# Recognition of SarZ by a helical minibinder

The starting design was a 66-residue minibinder that lay with its second helix against a largely nonpolar surface of the HTH-type transcriptional regulator SarZ.

Target sequence: MEDKELALLLLENFNIFDNTIKNVTGSGMKKIQKFTTKQFFTLEQMKKYDKIELKNLSKDLYVSTSSLCILLNKLVDCEYVFREEDPKDRRNTFYGLTEMGREVLAEEEDRIASVLVKNMNGFDEKFKKNLEKSLMVLIKAAEKLS

Starting design: DEEMVKKALRRLLRRLRDAGASSEEITEHAGTLFIARYLLFMDGESPEAKRERAERLFREALEEVQ

A model of the two together, with the target as the first chain:
Amino acid sequence: MEDKELALLLLENFNIFDNTIKNVTGSGMKKIQKFTTKQFFTLEQMKKYDKIELKNLSKDLYVSTSSLCILLNKLVDCEYVFREEDPKDRRNTFYGLTEMGREVLAEEEDRIASVLVKNMNGFDEKFKKNLEKSLMVLIKAAEKLS
Amino acid sequence: DEEMVKKALRRLLRRLRDAGASSEEITEHAGTLFIARYLLFMDGESPEAKRERAERLFREALEEVQ
Repeated sequence: MEDKELALLLLENFNIFDNTIKNVTGSGMKKIQKFTTKQFFTLEQMKKYDKIELKNLSKDLYVSTSSLCILLNKLVDCEYVFREEDPKDRRNTFYGLTEMGREVLAEEEDRIASVLVKNMNGFDEKFKKNLEKSLMVLIKAAEKLS
Repeated sequence: DEEMVKKALRRLLRRLRDAGASSEEITEHAGTLFIARYLLFMDGESPEAKRERAERLFREALEEVQ
């Protein structure tokens, strides 16, 4: 298997692994969440765009369009996400972060990072190096796919 | 619960093996990511104890899959 294919497999299985650990422990992001895990990563993906069509966002996140629509409409109700219909084709619905949504997401990122840095006290320098190396493999794989 | 964590690890490792990803380098990356995740999000122990537990759980799951 080529390294690119392998990195994608790790990324896919890391996401499954993350959900399993969260479910078993009842800890992790649960204690620090303003958003659900799905909401947080959806907003993180949306940061990359001014706005994005529902179908394309569902592909990026590997979720059904119906499930994503429900999640996004809750975020629209909170005014963190806007919904915009194409006036020429109402089947084309776009979603994007509002200014308020970008600010609240940045605050949540800072809060989560602060907690994670405290928990990194168990990381010696050798382990941090190994982790950085492993993350760089995943990042390179993701870049080649874009 | 350690058994649930090990069950999830075995499932991940079997999927990696079945996809042809049994190389030592790939196993090392999966282990490093698991240990980091465990240290960041698991409560209730000193960092040293958490690391030893995470390393043991990963090693045991790997041995059970091989």

Along that helix, the binder's His29, Thr32 and Leu33 met the target helix running from Phe127 to Leu138. Its Ile35, Ala36, Leu39 and Leu40 gathered around the target's Phe123 and Phe127, while Arg37 reached across to Phe14, Phe17 and Asp18. Binder residues Phe41 and Met42 extended the interface toward the target's Thr25 and Met29, and Leu12 of the first helix rested on Phe17.

All structures and effects described here came from computation and interface scoring, with none measured experimentally. Each candidate was compared with the template, the best design up to that point, and every replacement was in the binder.

## The surface around the target's Phe123 and Phe127

The first candidate, Ala8Thr + Leu40Phe + Arg51Asn, was predicted to bind far worse. Leu40 had packed against the target's Asn119, Met120 and Phe123 and made a backbone hydrogen bond to Asn119, whereas Ala8 and Arg51 had only grazed SarZ. No reliable arrangement of the complex emerged. A rigid ring may have fitted poorly in the leucine's place, but the three replacements could not be judged separately.

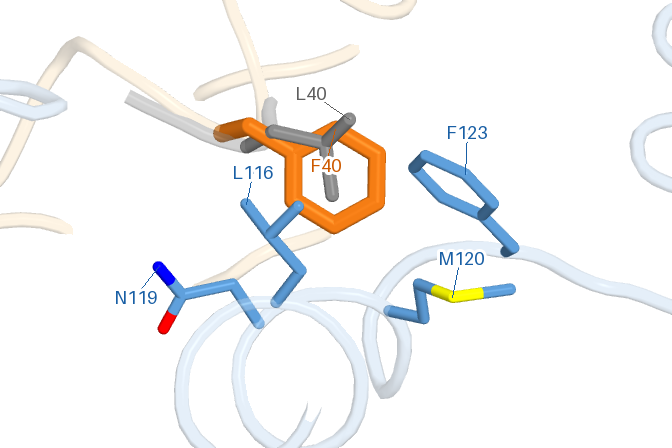
Leu40Phe laid onto the earlier pose beside target Leu116, Asn119, Met120 and Phe123, with the old side chain gray, the new one orange and target residues blue. Each close-up shows one of several predicted models, with close polar atoms joined by dashes; the discussion ignores those that don't recur across predictions.

With Leu9Ser + Leu39Asn + Arg51Lys, the modelled interface deteriorated. Leu39 had covered the target's Phe123, Leu9 had no persistent partner on SarZ, and Arg51 lay at the fringe. The candidate could not be placed with confidence. Exchanging two leucines for polar residues could have cost nonpolar contact or weakened the binder's own fold.

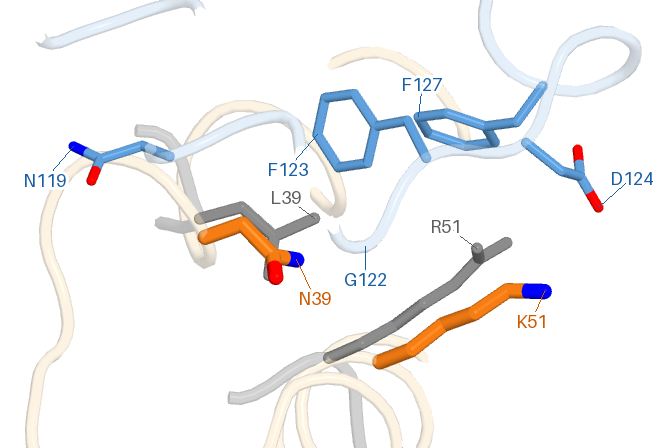
Leu39Asn and Arg51Lys near target Asn119, Phe123, Asp124 and Phe127.

Ala36Gly was inferior by the score. The alanine methyl group had nestled among the target's Phe123, Phe127 and Leu131, and without it the binding mode became uncertain. Glycine probably left a gap there, and its flexibility also tends to destabilize a helix.

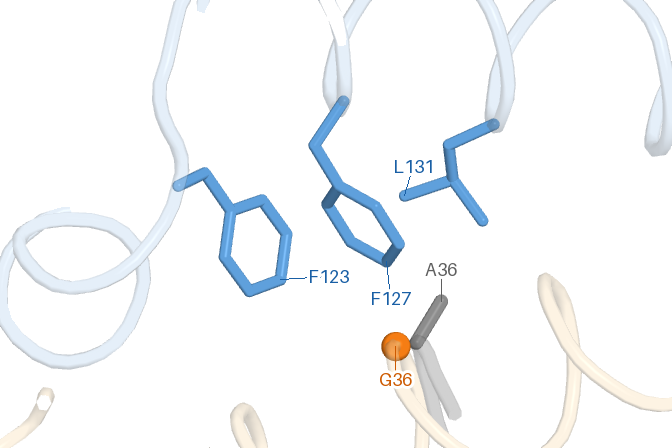
Ala36Gly with target Phe123, Phe127 and Leu131.

Asp1Ala + Ile35Ala + Leu40Phe was predicted to bind worse and yielded no dependable pose. Asp1 had made no regular contact with SarZ, but Ile35 had leaned on the target's Phe127 and Leu40 on Met120 and Phe123. This second setback involving Phe40 cast suspicion on the ring, although trimming Ile35 could also have been responsible.

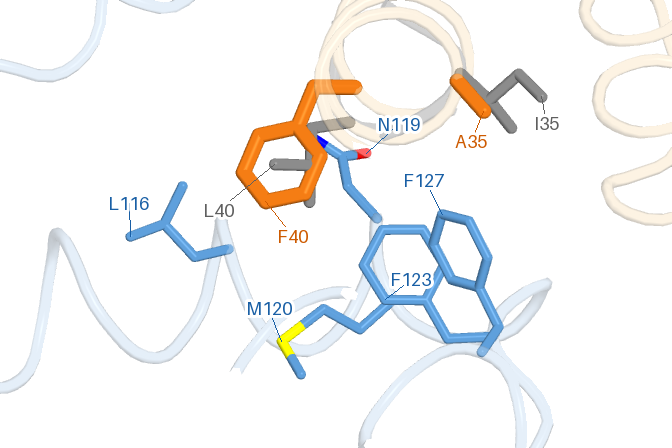
Leu40Phe and Ile35Ala beside target Asn119, Met120, Phe123 and Phe127.

Leu40Ser, tested alone, made the modelled interface deteriorate sharply. The complex no longer settled into a credible arrangement. Serine could still offer a backbone for hydrogen bonding, so the likelier loss was the leucine's hydrocarbon bulk against the target's Asn119, Met120 and Phe123.

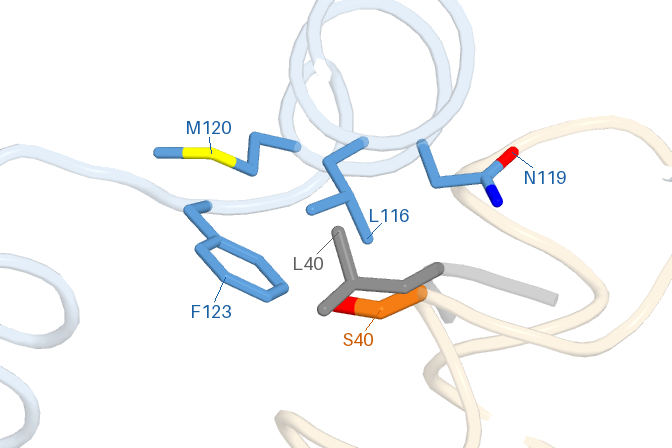
Ile35's neighbourhood is omitted in this view of Leu40Ser with target Leu116, Asn119, Met120 and Phe123.

Ile35Phe was also inferior by the score. Isoleucine had packed on the target's Phe127, and although two phenyl rings can associate favorably, no trustworthy pose was found. The larger, flatter side chain may not have suited the available space.

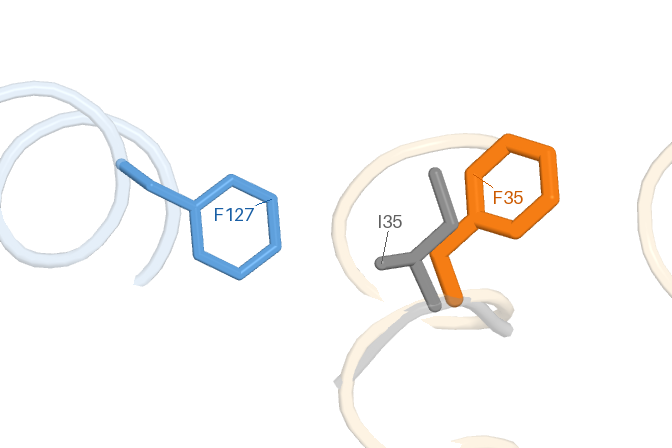
Ile35Phe next to target Phe127.

## The rim and the two ends of the second helix

Ala19Ser left the score essentially unchanged. Neither side chain at this first-helix position touched SarZ consistently, which presumably made the added hydroxyl harmless. Elsewhere, the binder's Leu9 gained contact with the target's Ile21 and its Leu33 with Phe17, without net benefit. The starting design remained the template.

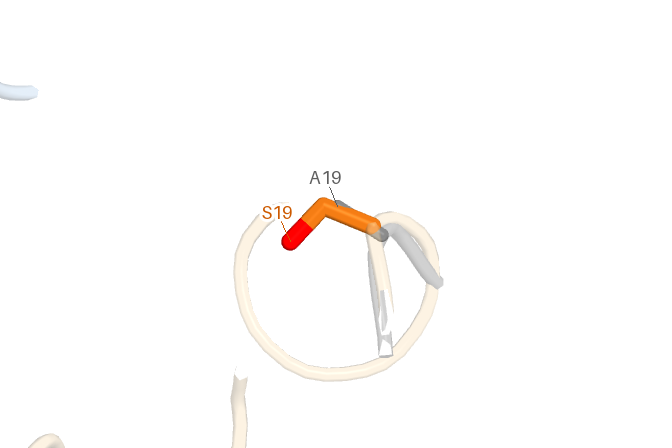
Ala19Ser, with the old binder laid onto the new pose and no target residue close enough to be drawn.

His29Gln was predicted to bind worse. The histidine had lain against the target's Lys133, Ser134 and Val137 and formed a hydrogen bond to Ser134, whereas the glutamine candidate had no well-defined placement. Glutamine can form hydrogen bonds too, which suggested that the shape and packing of the imidazole ring mattered.

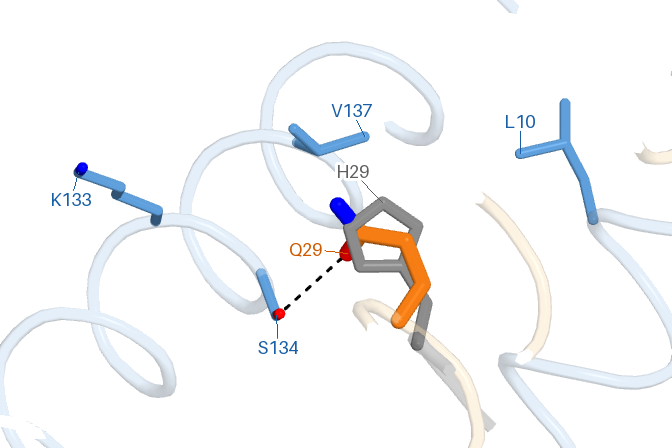
His29Gln among target Lys133, Ser134 and Val137.

Met42Val was on a par with the template by the score. Valine, in the loop after the second helix, kept the methionine's contact with the target's Thr25, and the binder's Phe41 gained a main-chain hydrogen bond with the target's Ser27. A shorter nonpolar group apparently sufficed at this edge, but the replacement was not retained.

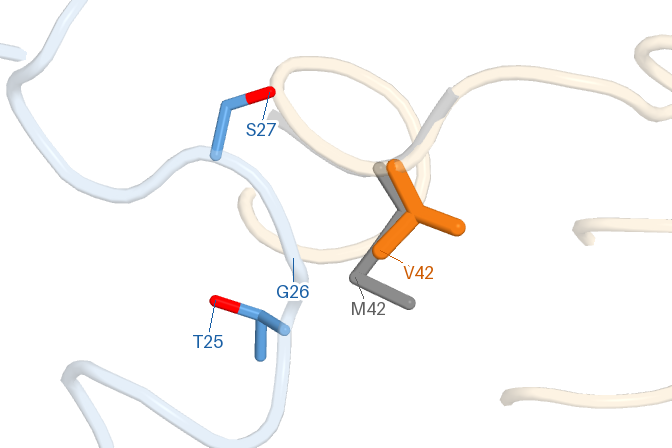
Met42Val beside target Thr25, Gly26 and Ser27.

## The middle of the second helix

Ala36Asp was predicted to bind far worse, and no convincing complex was obtained. It introduced a carboxylate where a methyl group had met the target's Phe123, Phe127 and Leu131, none of whose side chains could compensate a buried charge. Together with the glycine result, this pointed to a site that favored a small nonpolar group.

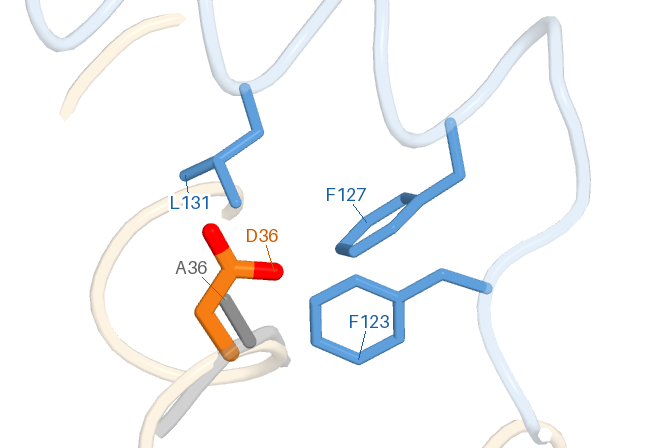
Ala36Asp laid onto the earlier pose, facing target Phe123, Phe127 and Leu131.

With Arg37Tyr, the modelled interface improved. Arginine had packed on the target's Phe14 and Phe17 and formed a salt bridge with Asp18. Tyrosine gave up that bridge but kept both aromatic neighbours, added Leu10, and hydrogen-bonded to the backbone of Leu10 and Phe14. A ring with a polar tip plausibly suited this nonpolar site with its accessible main chain.

The pose also shifted. The binder's Arg11 took over the salt bridge with Asp18, its Leu9 reached Ile21 and its His29 reached Leu138, while its Leu33 lost touch with Ser134. Some of the gain may therefore have come from reseating the whole binder. This candidate became the template.

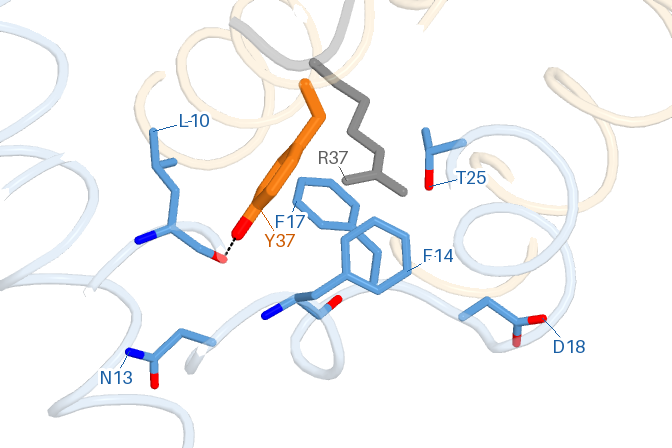
Arg37Tyr with target Leu10, Phe14, Phe17 and Asp18.

## The first helix and its contact with Thr20

Ala8Val was inferior to the new template by the score. Alanine had by now come to rest on the target's Thr20 and Ile21, but valine touched only Thr20. Although the binder's Tyr37 picked up Ile21, its Leu9 lost that residue, its Arg11 lost the bridge to Asp18, and its Ala19 parted from Leu145. The branched side chain may have nudged the first helix away from a close fit.

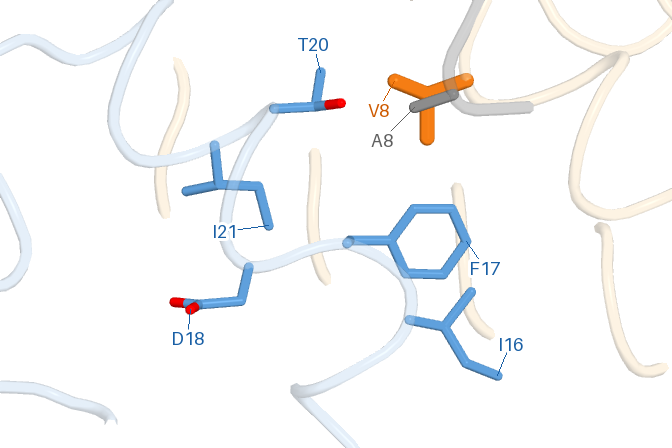
Ala8Val near target Phe17, Asp18, Thr20 and Ile21.

## The target-facing side of the second helix

Leu40Ser, now made in the Tyr37 template, was again predicted to bind worse and left the pose unresolved. In this template the leucine still packed on the target's Asn119, Met120 and Phe123, but without the hydrogen bond. That strengthened the inference that its main contribution was nonpolar packing.

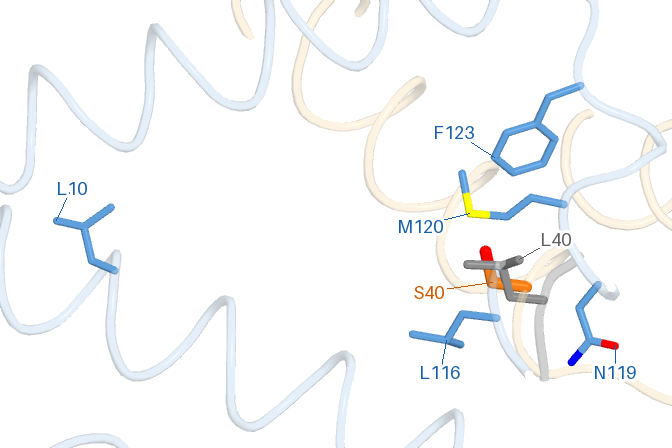
Leu40Ser with target Leu10, Leu116, Asn119, Met120 and Phe123.

For Met4Ile + His29Met + Leu33Ala, the modelled interface deteriorated severely, and no reliable pose remained. Met4 had only brushed the target's Thr20. His29, however, had supplied the hydrogen bond to Ser134, and Leu33 had filled the space among Ile16, Phe17, Leu135 and Leu138. Losing a polar anchor and nearby hydrophobic bulk together was a plausible cause, though their shares were unknown.

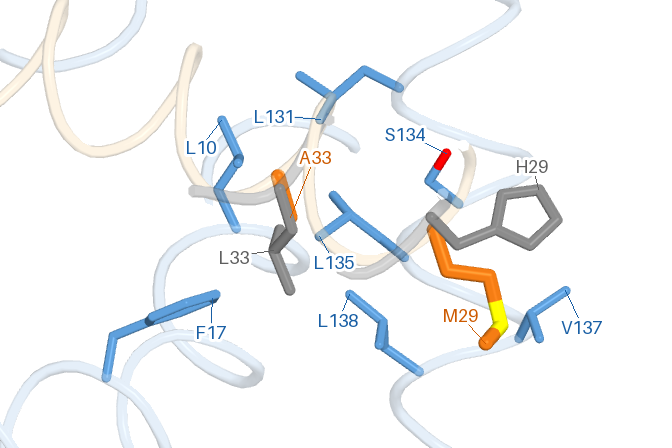
Leu33Ala and His29Met beside target Phe17, Ser134, Leu135, Val137 and Leu138.

Leu33Gln alone was inferior by the score, with the binder's placement left in doubt. Glutamine is roughly as large as leucine, but its amide would have found few hydrogen-bonding partners among the target's Ile16, Phe17, Leu135 and Leu138. Volume alone seemed insufficient at this position.

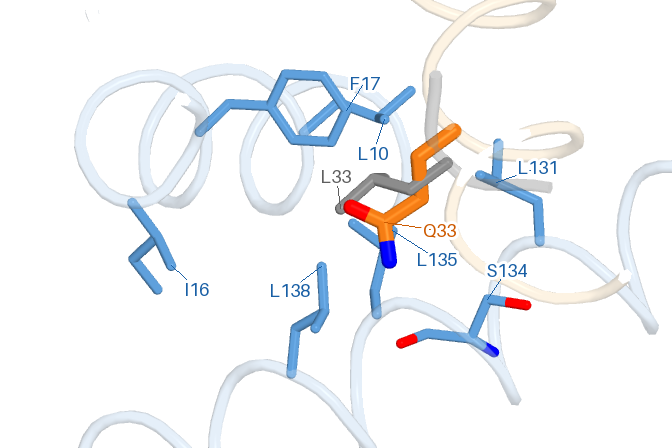
Leu33Gln among target Ile16, Phe17, Leu135 and Leu138.

## The edge along the target's C-terminal helix

Ala19Leu was predicted to bind about as well as the template and was not carried forward. Leucine packed on the target's Leu145, as alanine had, and the binder's Arg11 gained a hydrogen bond to Thr20. The extra bulk found no additional partner, perhaps because this position lay at the rim.

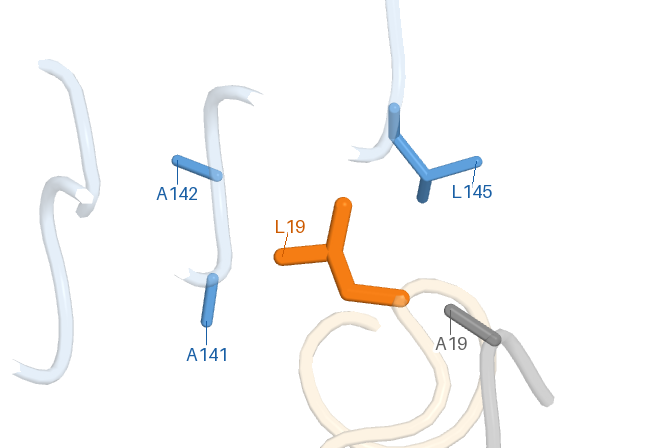
Ala19Leu near target Ala141, Ala142 and Leu145.

With Ala21Leu, the modelled interface improved greatly. Alanine, in the loop between the first two helices, had just grazed the target's Leu145, and leucine touched Leu138 and Ala141 only lightly. These contacts did not explain so large an effect. Elsewhere, the binder's Leu16 gained packing on Leu138, its Thr32 on Asn130, and its Phe41 a main-chain hydrogen bond with Gly28, while its Arg51 left Phe127. The leucine may have acted indirectly, by steadying the junction of the helices. It joined Tyr37 in the template.

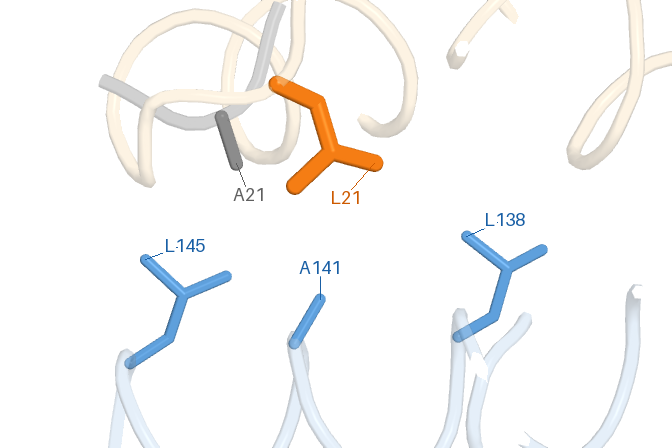
Ala21Leu beside target Leu138, Ala141 and Leu145.

Ala19Val + Leu33Val + Tyr38Met was superior by the score and became the template. Val19 added the target's Lys144 to the existing contact with Leu145. Val33 kept Phe17, Leu135 and Leu138, and touched Ser134 in place of Ile16. Met38 brushed Val24 and Thr25, whereas tyrosine had made no lasting contact. Meanwhile, the binder's His29 lost Leu138 and its Thr32 lost Asn130. No single replacement could be credited, but position 33 evidently accommodated a smaller, still hydrophobic side chain in this setting.

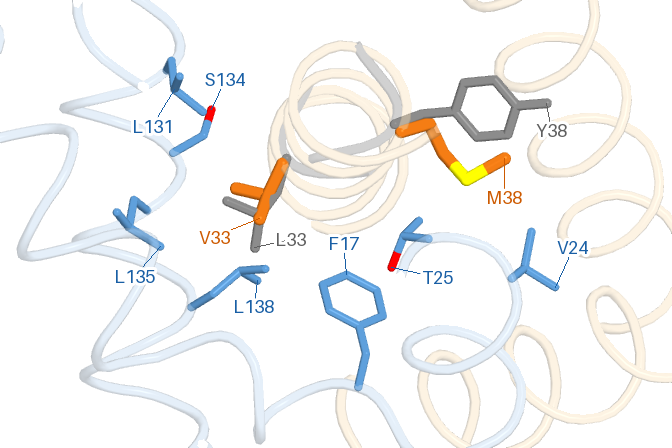
Leu33Val and Tyr38Met with target Phe17, Val24, Thr25, Ser134, Leu135 and Leu138.

## The complete interface

The best design carried Ala19Val + Ala21Leu + Leu33Val + Arg37Tyr + Tyr38Met. It was predicted to bind far better than the starting design, and its interface was modelled with confidence.

Final design: DEEMVKKALRRLLRRLRDVGLSSEEITEHAGTVFIAYMLLFMDGESPEAKRERAERLFREALEEVQ

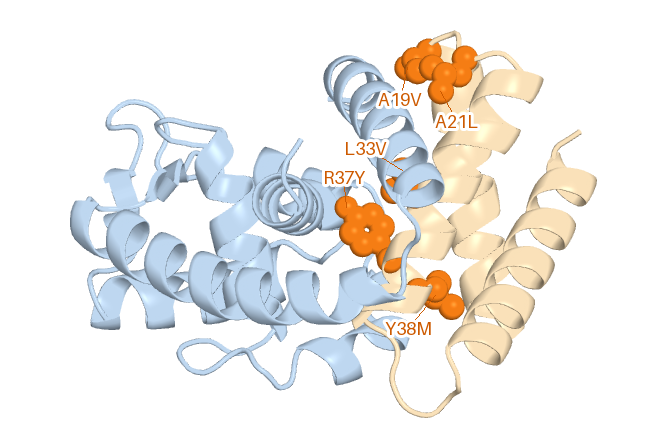
The whole final complex, with the target pale blue, the binder pale orange and the side chains that differ from the start as orange spheres.

The predictions favored a mostly hydrophobic second helix with a few well-placed polar groups. On the binder, they favored histidine at 29 for the target's Ser134, leucine or valine at 33 against Phe17, Leu135 and Leu138, and isoleucine over phenylalanine at 35. Alanine suited position 36 beside Phe127 and Leu131, tyrosine suited 37 against Leu10, Phe14 and Phe17, and leucine suited 40 against Met120 and Phe123. The binder's Phe41, never varied, also packed broadly. Outside that helix, alanine at 8 and leucine at 21 were preferred, while positions 19 and 42 were tolerant.

The models argued against charge or glycine at 36, polar side chains at 33 and 40, glutamine at 29 and valine at 8. Phenylalanine at 40 also looked unfavorable, although it was only tested alongside other replacements.